Side-chain preferences of a minibinder against a BON domain-containing protein

The target is a BON domain-containing protein with the sequence: MSNFDFQLAYTIKPHTARDDADAAQARVHLRENLGLDTVEHIETTLLGTVELKGSTLAERKLEAEKLIHEYIHNALKQLRVLSTVKFYGSLMVNGLGPAIRFDILPK

The starting minibinder has the sequence: MSEIARLQQEAWELYMRDLNAVKREAAEKGLNLTTKQIFKLAWKHSAPLFEEAAEAFGREVEEYEAQ

In silico complex, binder last:
């Protein structure tokens, strides 16, 4: 099994002015409850590992994007904030080239 | 290459350099470092770059949201 290190820079915004509390809750959840590492005082960067099965760099990169997107999506779903927050991420996986941008937006 | 991609790459390369050096020195000296001790030593030089990358990404998102 192959584990790849990743860094995820991210920003969470409320969907509407009413959703500030949900955005704050999401930030705390991602930082504290997913078992990912943080860079000391930097609140918007997560470090972790992901297990990839792909045989080529292109396959691994797509797989990593899918797995991390799904992981964050499920974390926001667990908090029931998918309709109230916007997530933006820049994912860099060690050895798999330039960072990948993705988002999770309400709808 | 965008500013954020460059910063993320630079932060990661410096972190990996330091991480590998910490592991090598520990092995050579027979030191049993905990995972937390290893990370703290490895972040010493790269943490400012991680912060700069995160701030640059935050600005990019703010600009996107303002459109």
């Amino acid at each position: 099994m192959s584990n790849f290190d990743f860094q995820l820079a991210y920003t969470i915004k409320p969907h509407t002015a009413r959703d500030d509390a949900d955005a704050a809750q999401a930030r705390v959840h991602l930082r504290e409850n997913l078992g990912l590492d943080t860079v000391e005082h930097i609140e918007t960067t997560l470090l972790g590992t992901v297990e990839l099965k792909g045989s080529t760099l292109a396959e691994r990169k797509l797989e990593a994007e899918k797995l991390i997107h799904e992981y964050i999506h499920n974390a926001l779903k667990q908090l029931r904030v998918l309709s109230t927050v916007k997530f933006y991420g820049s994912l860099m996986v060690n050895g798999l080239g330039p960072a990948i941008r993705f988002d999770i937006l309400p709808k | 290459m965008s500013e954020i991609a460059r910063l993320q790459q630079e932060a990661w390369e410096l972190y990996m350099r330091d991480l590998n050096a910490v592991k090598r020195e520990a092995a050579e000296k027979g030191l049993n470092l905990t995972t937390k001790q290893i990370f703290k030593l490895a972040w010493k030089h790269s943490a400012p770059l991680f912060e700069e990358a995160a701030e640059a990404f935050g600005r990019e998102v703010e600009e996107y949201e303002a459109q």

Every structure and binding outcome here is computed, and none is measured.

The binder bearing W12->F is predicted to outperform the starting design. In the binder's first helix, W12 lies against target D5, M92 and N94 and hydrogen-bonds to N94. Phenylalanine gives up that bond but keeps those neighbours and adds target F6, Q7 and V93, suggesting that the smaller ring fits these strands better. This mutant becomes the parent, the best design so far and the basis for further swaps.

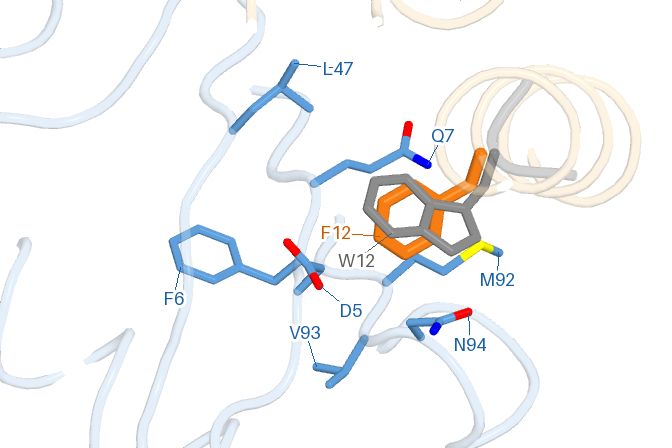
The W12->F swap, with the old side chain in gray, the new one in orange, and target residues including F6, Q7, M92 and N94 in blue. These views use one predicted model apiece and draw its polar contacts as dashes; the description keeps to bonds found in a majority of the models.

The I4->A mutant is expected to associate with the target far more readily than the parent. In the first helix, I4 only grazes target S90 and R101. With alanine there, binder S2 hydrogen-bonds to target R101 and binder Q8 settles against target S90, though it loses contacts with target Q7. Removing bulk may let neighbouring residues seat better. The swap is carried forward.

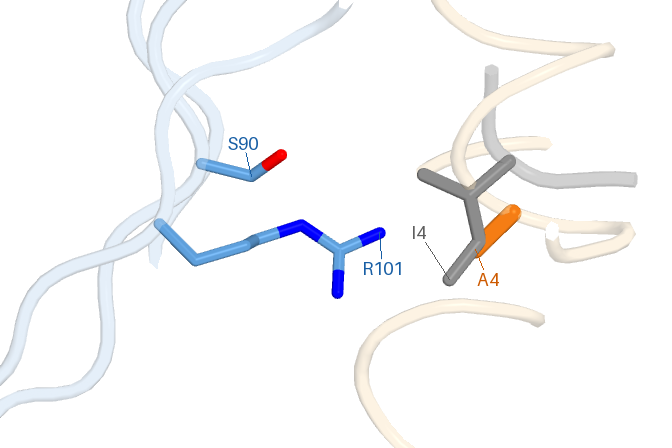
The I4->A swap beside target S90 and R101.

Within the binder, Q8->H + F12->M + M16->Y greatly decreases predicted affinity. In the parent, Q8 hydrogen-bonds to target Q7 and S90, while F12 and M16 cover the patch around target N94. The mutant cannot be placed reliably on the target, so there are no new contacts to read, and no single swap can be blamed.

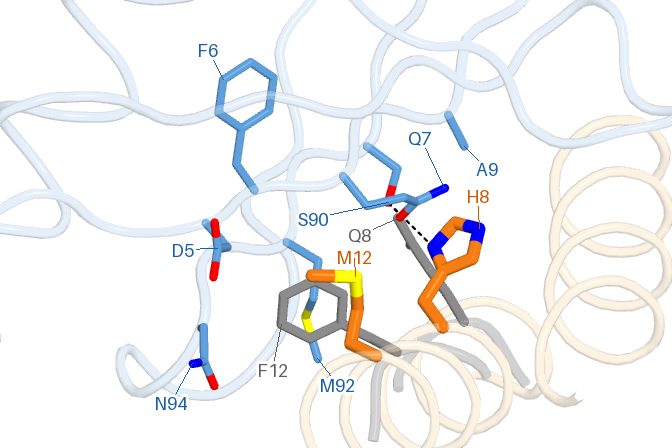
The Q8->H + F12->M swaps near target Q7, S90, M92 and N94.

The binder bearing Q8->R falls far short of the parent in the predictions. Arginine keeps hydrogen bonds to target Q7 and the S90 backbone, but loses the other bond to S90 and the contact with target M92. Binder S2 also lets go of target R101. The site seems to suit the size and bonding pattern of glutamine's amide.

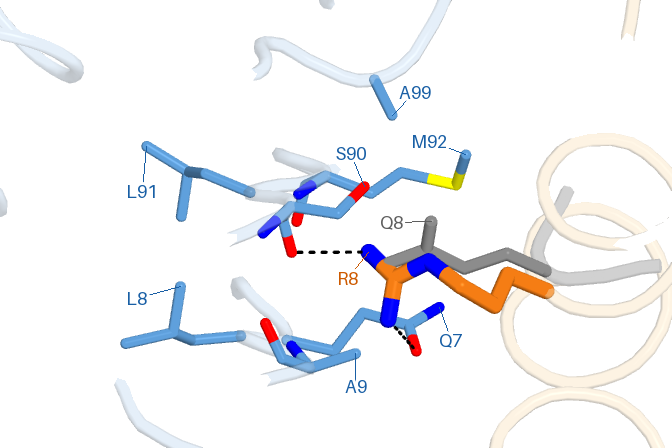
The Q8->R swap among target Q7, A9, S90 and M92.

The E62->D mutant is modelled to associate about as readily as the parent. Either acid forms a salt bridge from the binder's second helix to target K13, which probably explains why the shorter side chain is tolerated. The parent is unchanged.

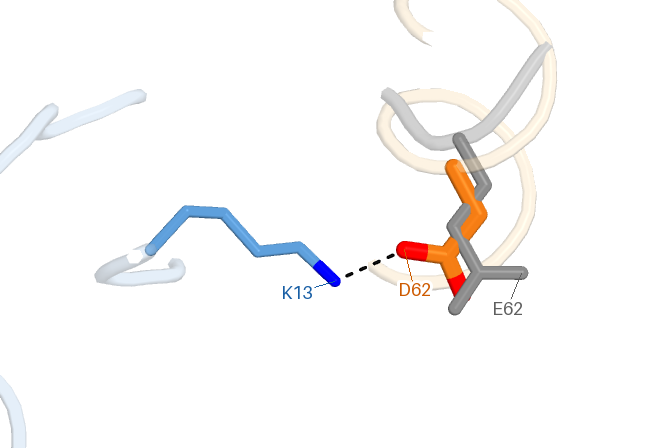
The E62->D swap opposite target K13.

The combination Q8->F + F12->W + F39->R lowers the binder's computed affinity. F8 touches target Q7 and A9 but cannot make glutamine's hydrogen bonds, and W12 lacks phenylalanine's contact with target V93. In the second helix, R39 gains a salt bridge to target D37. Earlier mutants cast suspicion on the first two swaps, although their effects are not separated here.

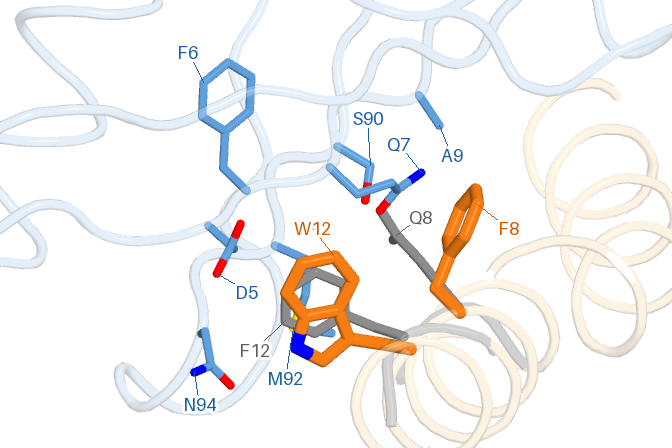
The Q8->F + F12->W swaps near target Q7, A9, M92 and N94.

The binder bearing W43->T is predicted to perform like the parent. W43, in the second helix, rests on target I42, T45 and L47, whereas threonine scarcely reaches L47. Contacts elsewhere shift both ways, with binder E51 picking up target I42. The large ring appears dispensable, but the parent stands.

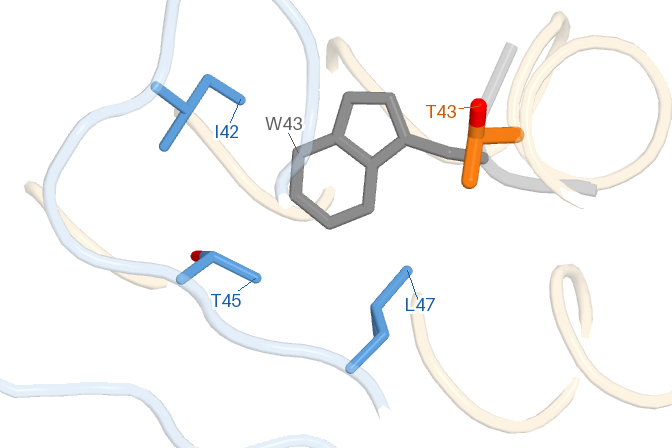
The W43->T swap beside target I42, T45 and L47.

The F12->S mutant is expected to associate far less readily than the parent. Serine touches target M92 and hydrogen-bonds to N94, but abandons target F6, Q7 and V93, and binder Q8 loses its bond to target Q7. A small polar group apparently cannot replace the broad surface that the ring covers.

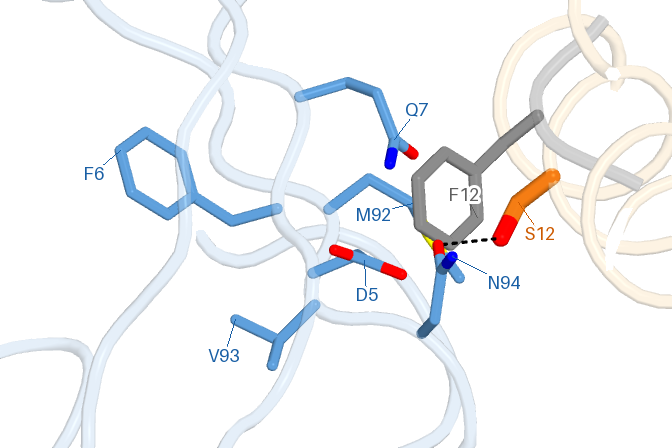
The F12->S swap among target F6, Q7, M92, V93 and N94.

Within the binder's second helix, F57->Y decreases modelled affinity. Both rings lie against target Y88, G89, S90 and R101. Tyrosine adds a hydrogen bond to the G89 backbone but loses target Y10. Accommodating the hydroxyl may shift the ring, or cost more in lost hydration than the bond repays.

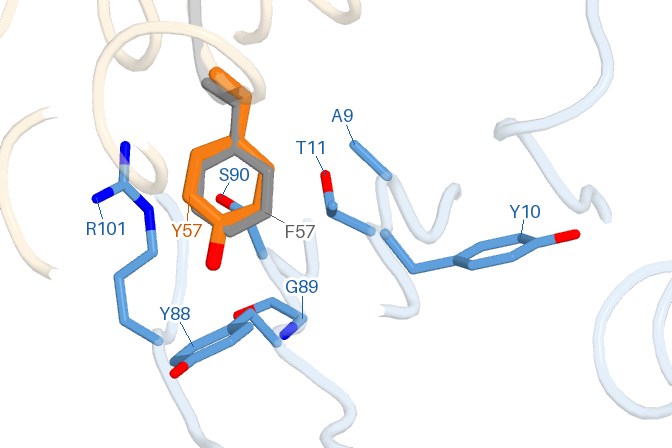
The F57->Y swap near target Y10, Y88, G89 and S90.

The binder bearing E65->W is predicted to underperform the parent. Near the end of the second helix, E65 forms a salt bridge with target K86 and a hydrogen bond with target Y88. Tryptophan leans on target Y88 and R101 but makes neither polar link, so charge pairing seems more useful here than added bulk.

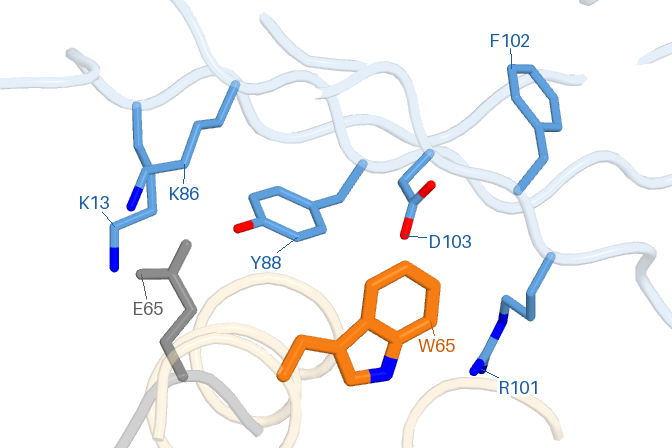
The E65->W swap among target K13, K86, Y88 and R101.

The F39->R + W43->T + E62->D mutant is computed to associate more readily than the parent. R39 retains phenylalanine's contacts with target L47 and G48, and trades target T38, V39 and E40 for a salt bridge to D37, which binder K36 now pairs with too. Binder T43 touches target V39, and D62 keeps the bridge to target K13. The charges around D37 are a plausible cause, since the other two swaps are each neutral alone, but F39->R is never tested by itself. All three are carried forward.

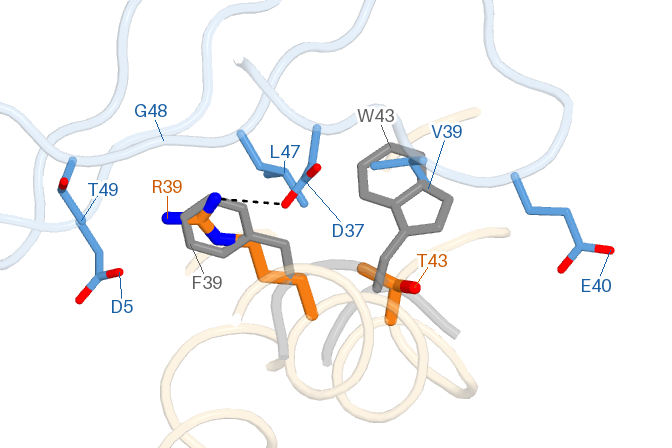
The F39->R + W43->T swaps near target D37, V39, L47 and G48.

Introducing A47->S + F50->V + E60->G leaves predicted affinity about where it is. Along the second helix, S47 reaches target E40, where alanine only brushes V39 and I42, and V50 leaves target Q7 for V39, I42 and T45. Glycine removes the salt bridge from binder E60 to target R101. Either gains offset losses or these contacts matter little. The swaps are not kept.

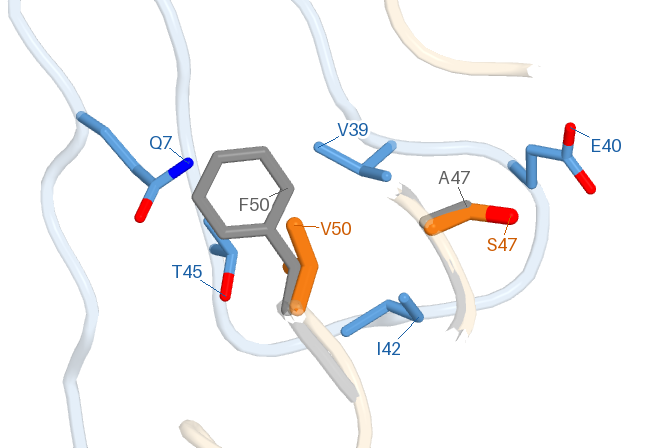
The A47->S + F50->V swaps near target Q7, V39, E40, I42 and T45.

The binder bearing F12->M + L19->R + F50->V is expected to perform much like the parent. Methionine preserves most of the ring's contacts, missing target V93. R19 forms a salt bridge with target D5, which leucine hardly reaches, and V50 again moves from target Q7 to V39, I42 and T45. A flexible hydrophobic residue thus seems acceptable at binder position 12, at least in this company. The parent is retained.

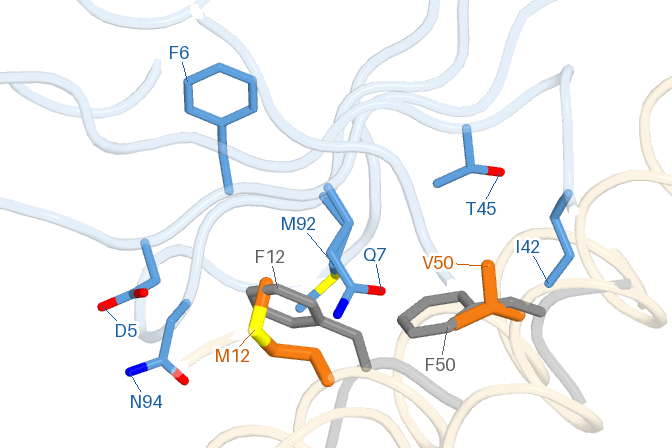
The F12->M + F50->V swaps near target F6, Q7, I42, T45 and M92.

The Q8->Y + M16->Q + V61->I mutant is modelled to associate less readily than the parent. Tyrosine lies against target Q7 and A9 without glutamine's hydrogen bonds to Q7 and S90. Q16 keeps methionine's neighbours and adds a bond to target N94, while I61 touches target Y88 as valine does. Binder position 8 is the likeliest source of the loss, though it is not isolated.

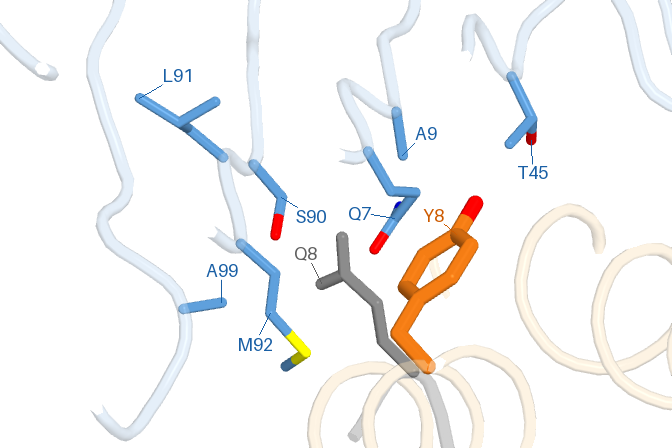
The Q8->Y swap among target Q7, A9, S90 and M92.

Within the binder, A54->L does not appreciably alter computed affinity. This second-helix alanine sits just at the reach of target I42, T44 and T45. Leucine makes firmer contact with T44, while binder F57 loses target A9. There appears to be room for a larger side chain but little reward, and alanine stays.

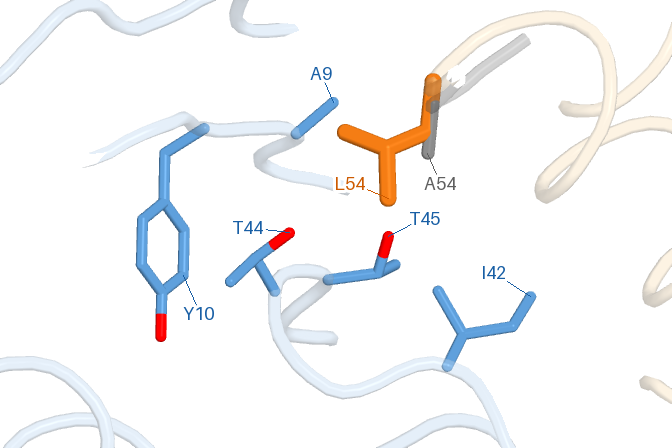
The A54->L swap beside target I42, T44 and T45.

The binder bearing Q8->D + Y15->W + A47->Y is predicted to underperform the parent by a wide margin. Aspartate still hydrogen-bonds to target Q7 and S90, but loses the bond to the S90 backbone and its packing against both residues. In the first helix, W15 adds target D5 and F6 to tyrosine's contact with L47, while Y47 in the second spreads over target V39, E40 and I42. The shorter, charged D8 may be responsible, although the two bulky swaps could also contribute.

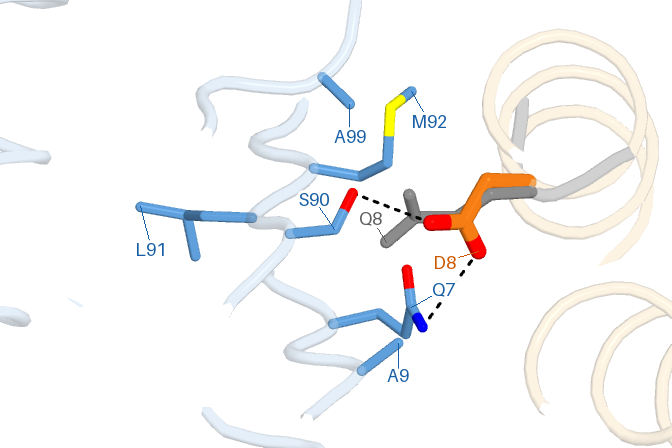
The Q8->D swap among target Q7, S90 and M92.

The best design of the series carries I4->A + W12->F + F39->R + W43->T + E62->D. It has a confidently modelled interface and is predicted to bind far better than the starting design.

Its sequence is: MSEAARLQQEAFELYMRDLNAVKREAAEKGLNLTTKQIRKLATKHSAPLFEEAAEAFGREVDEYEAQ

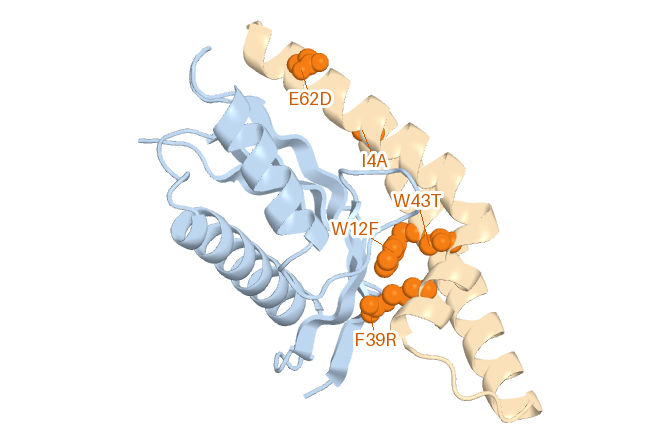
The whole final complex, with the target in pale blue, the binder in pale orange, and side chains that differ from the start as orange spheres.

Taken together, the predictions favor a binder whose first helix fits closely against the target strands bearing Q7, S90, M92 and N94. Glutamine is preferred at binder position 8, where it bonds to target Q7 and to both the side chain and backbone of S90. Every mutant that replaces it fares worse, although only arginine is tried alone. Position 12 calls for a sizeable hydrophobic group: phenylalanine surpasses tryptophan, methionine is tolerated in one combination, and serine is to be avoided. Position 4 does much better with a small alanine than with isoleucine.

On the second helix, the predictions favor phenylalanine over tyrosine at position 57, along with charges that complement the target's. These are binder K36 and R39 facing target D37, either acid at position 62 facing target K13, and glutamate at position 65 facing target K86 and Y88. Binder positions 43 and 54 tolerate changes in size, as do 47, 50 and 60 when changed together. Extra bulk or a new hydrogen bond is not expected to help when it costs the polar links at positions 8 and 65 or the hydrophobic fit at positions 12 and 57.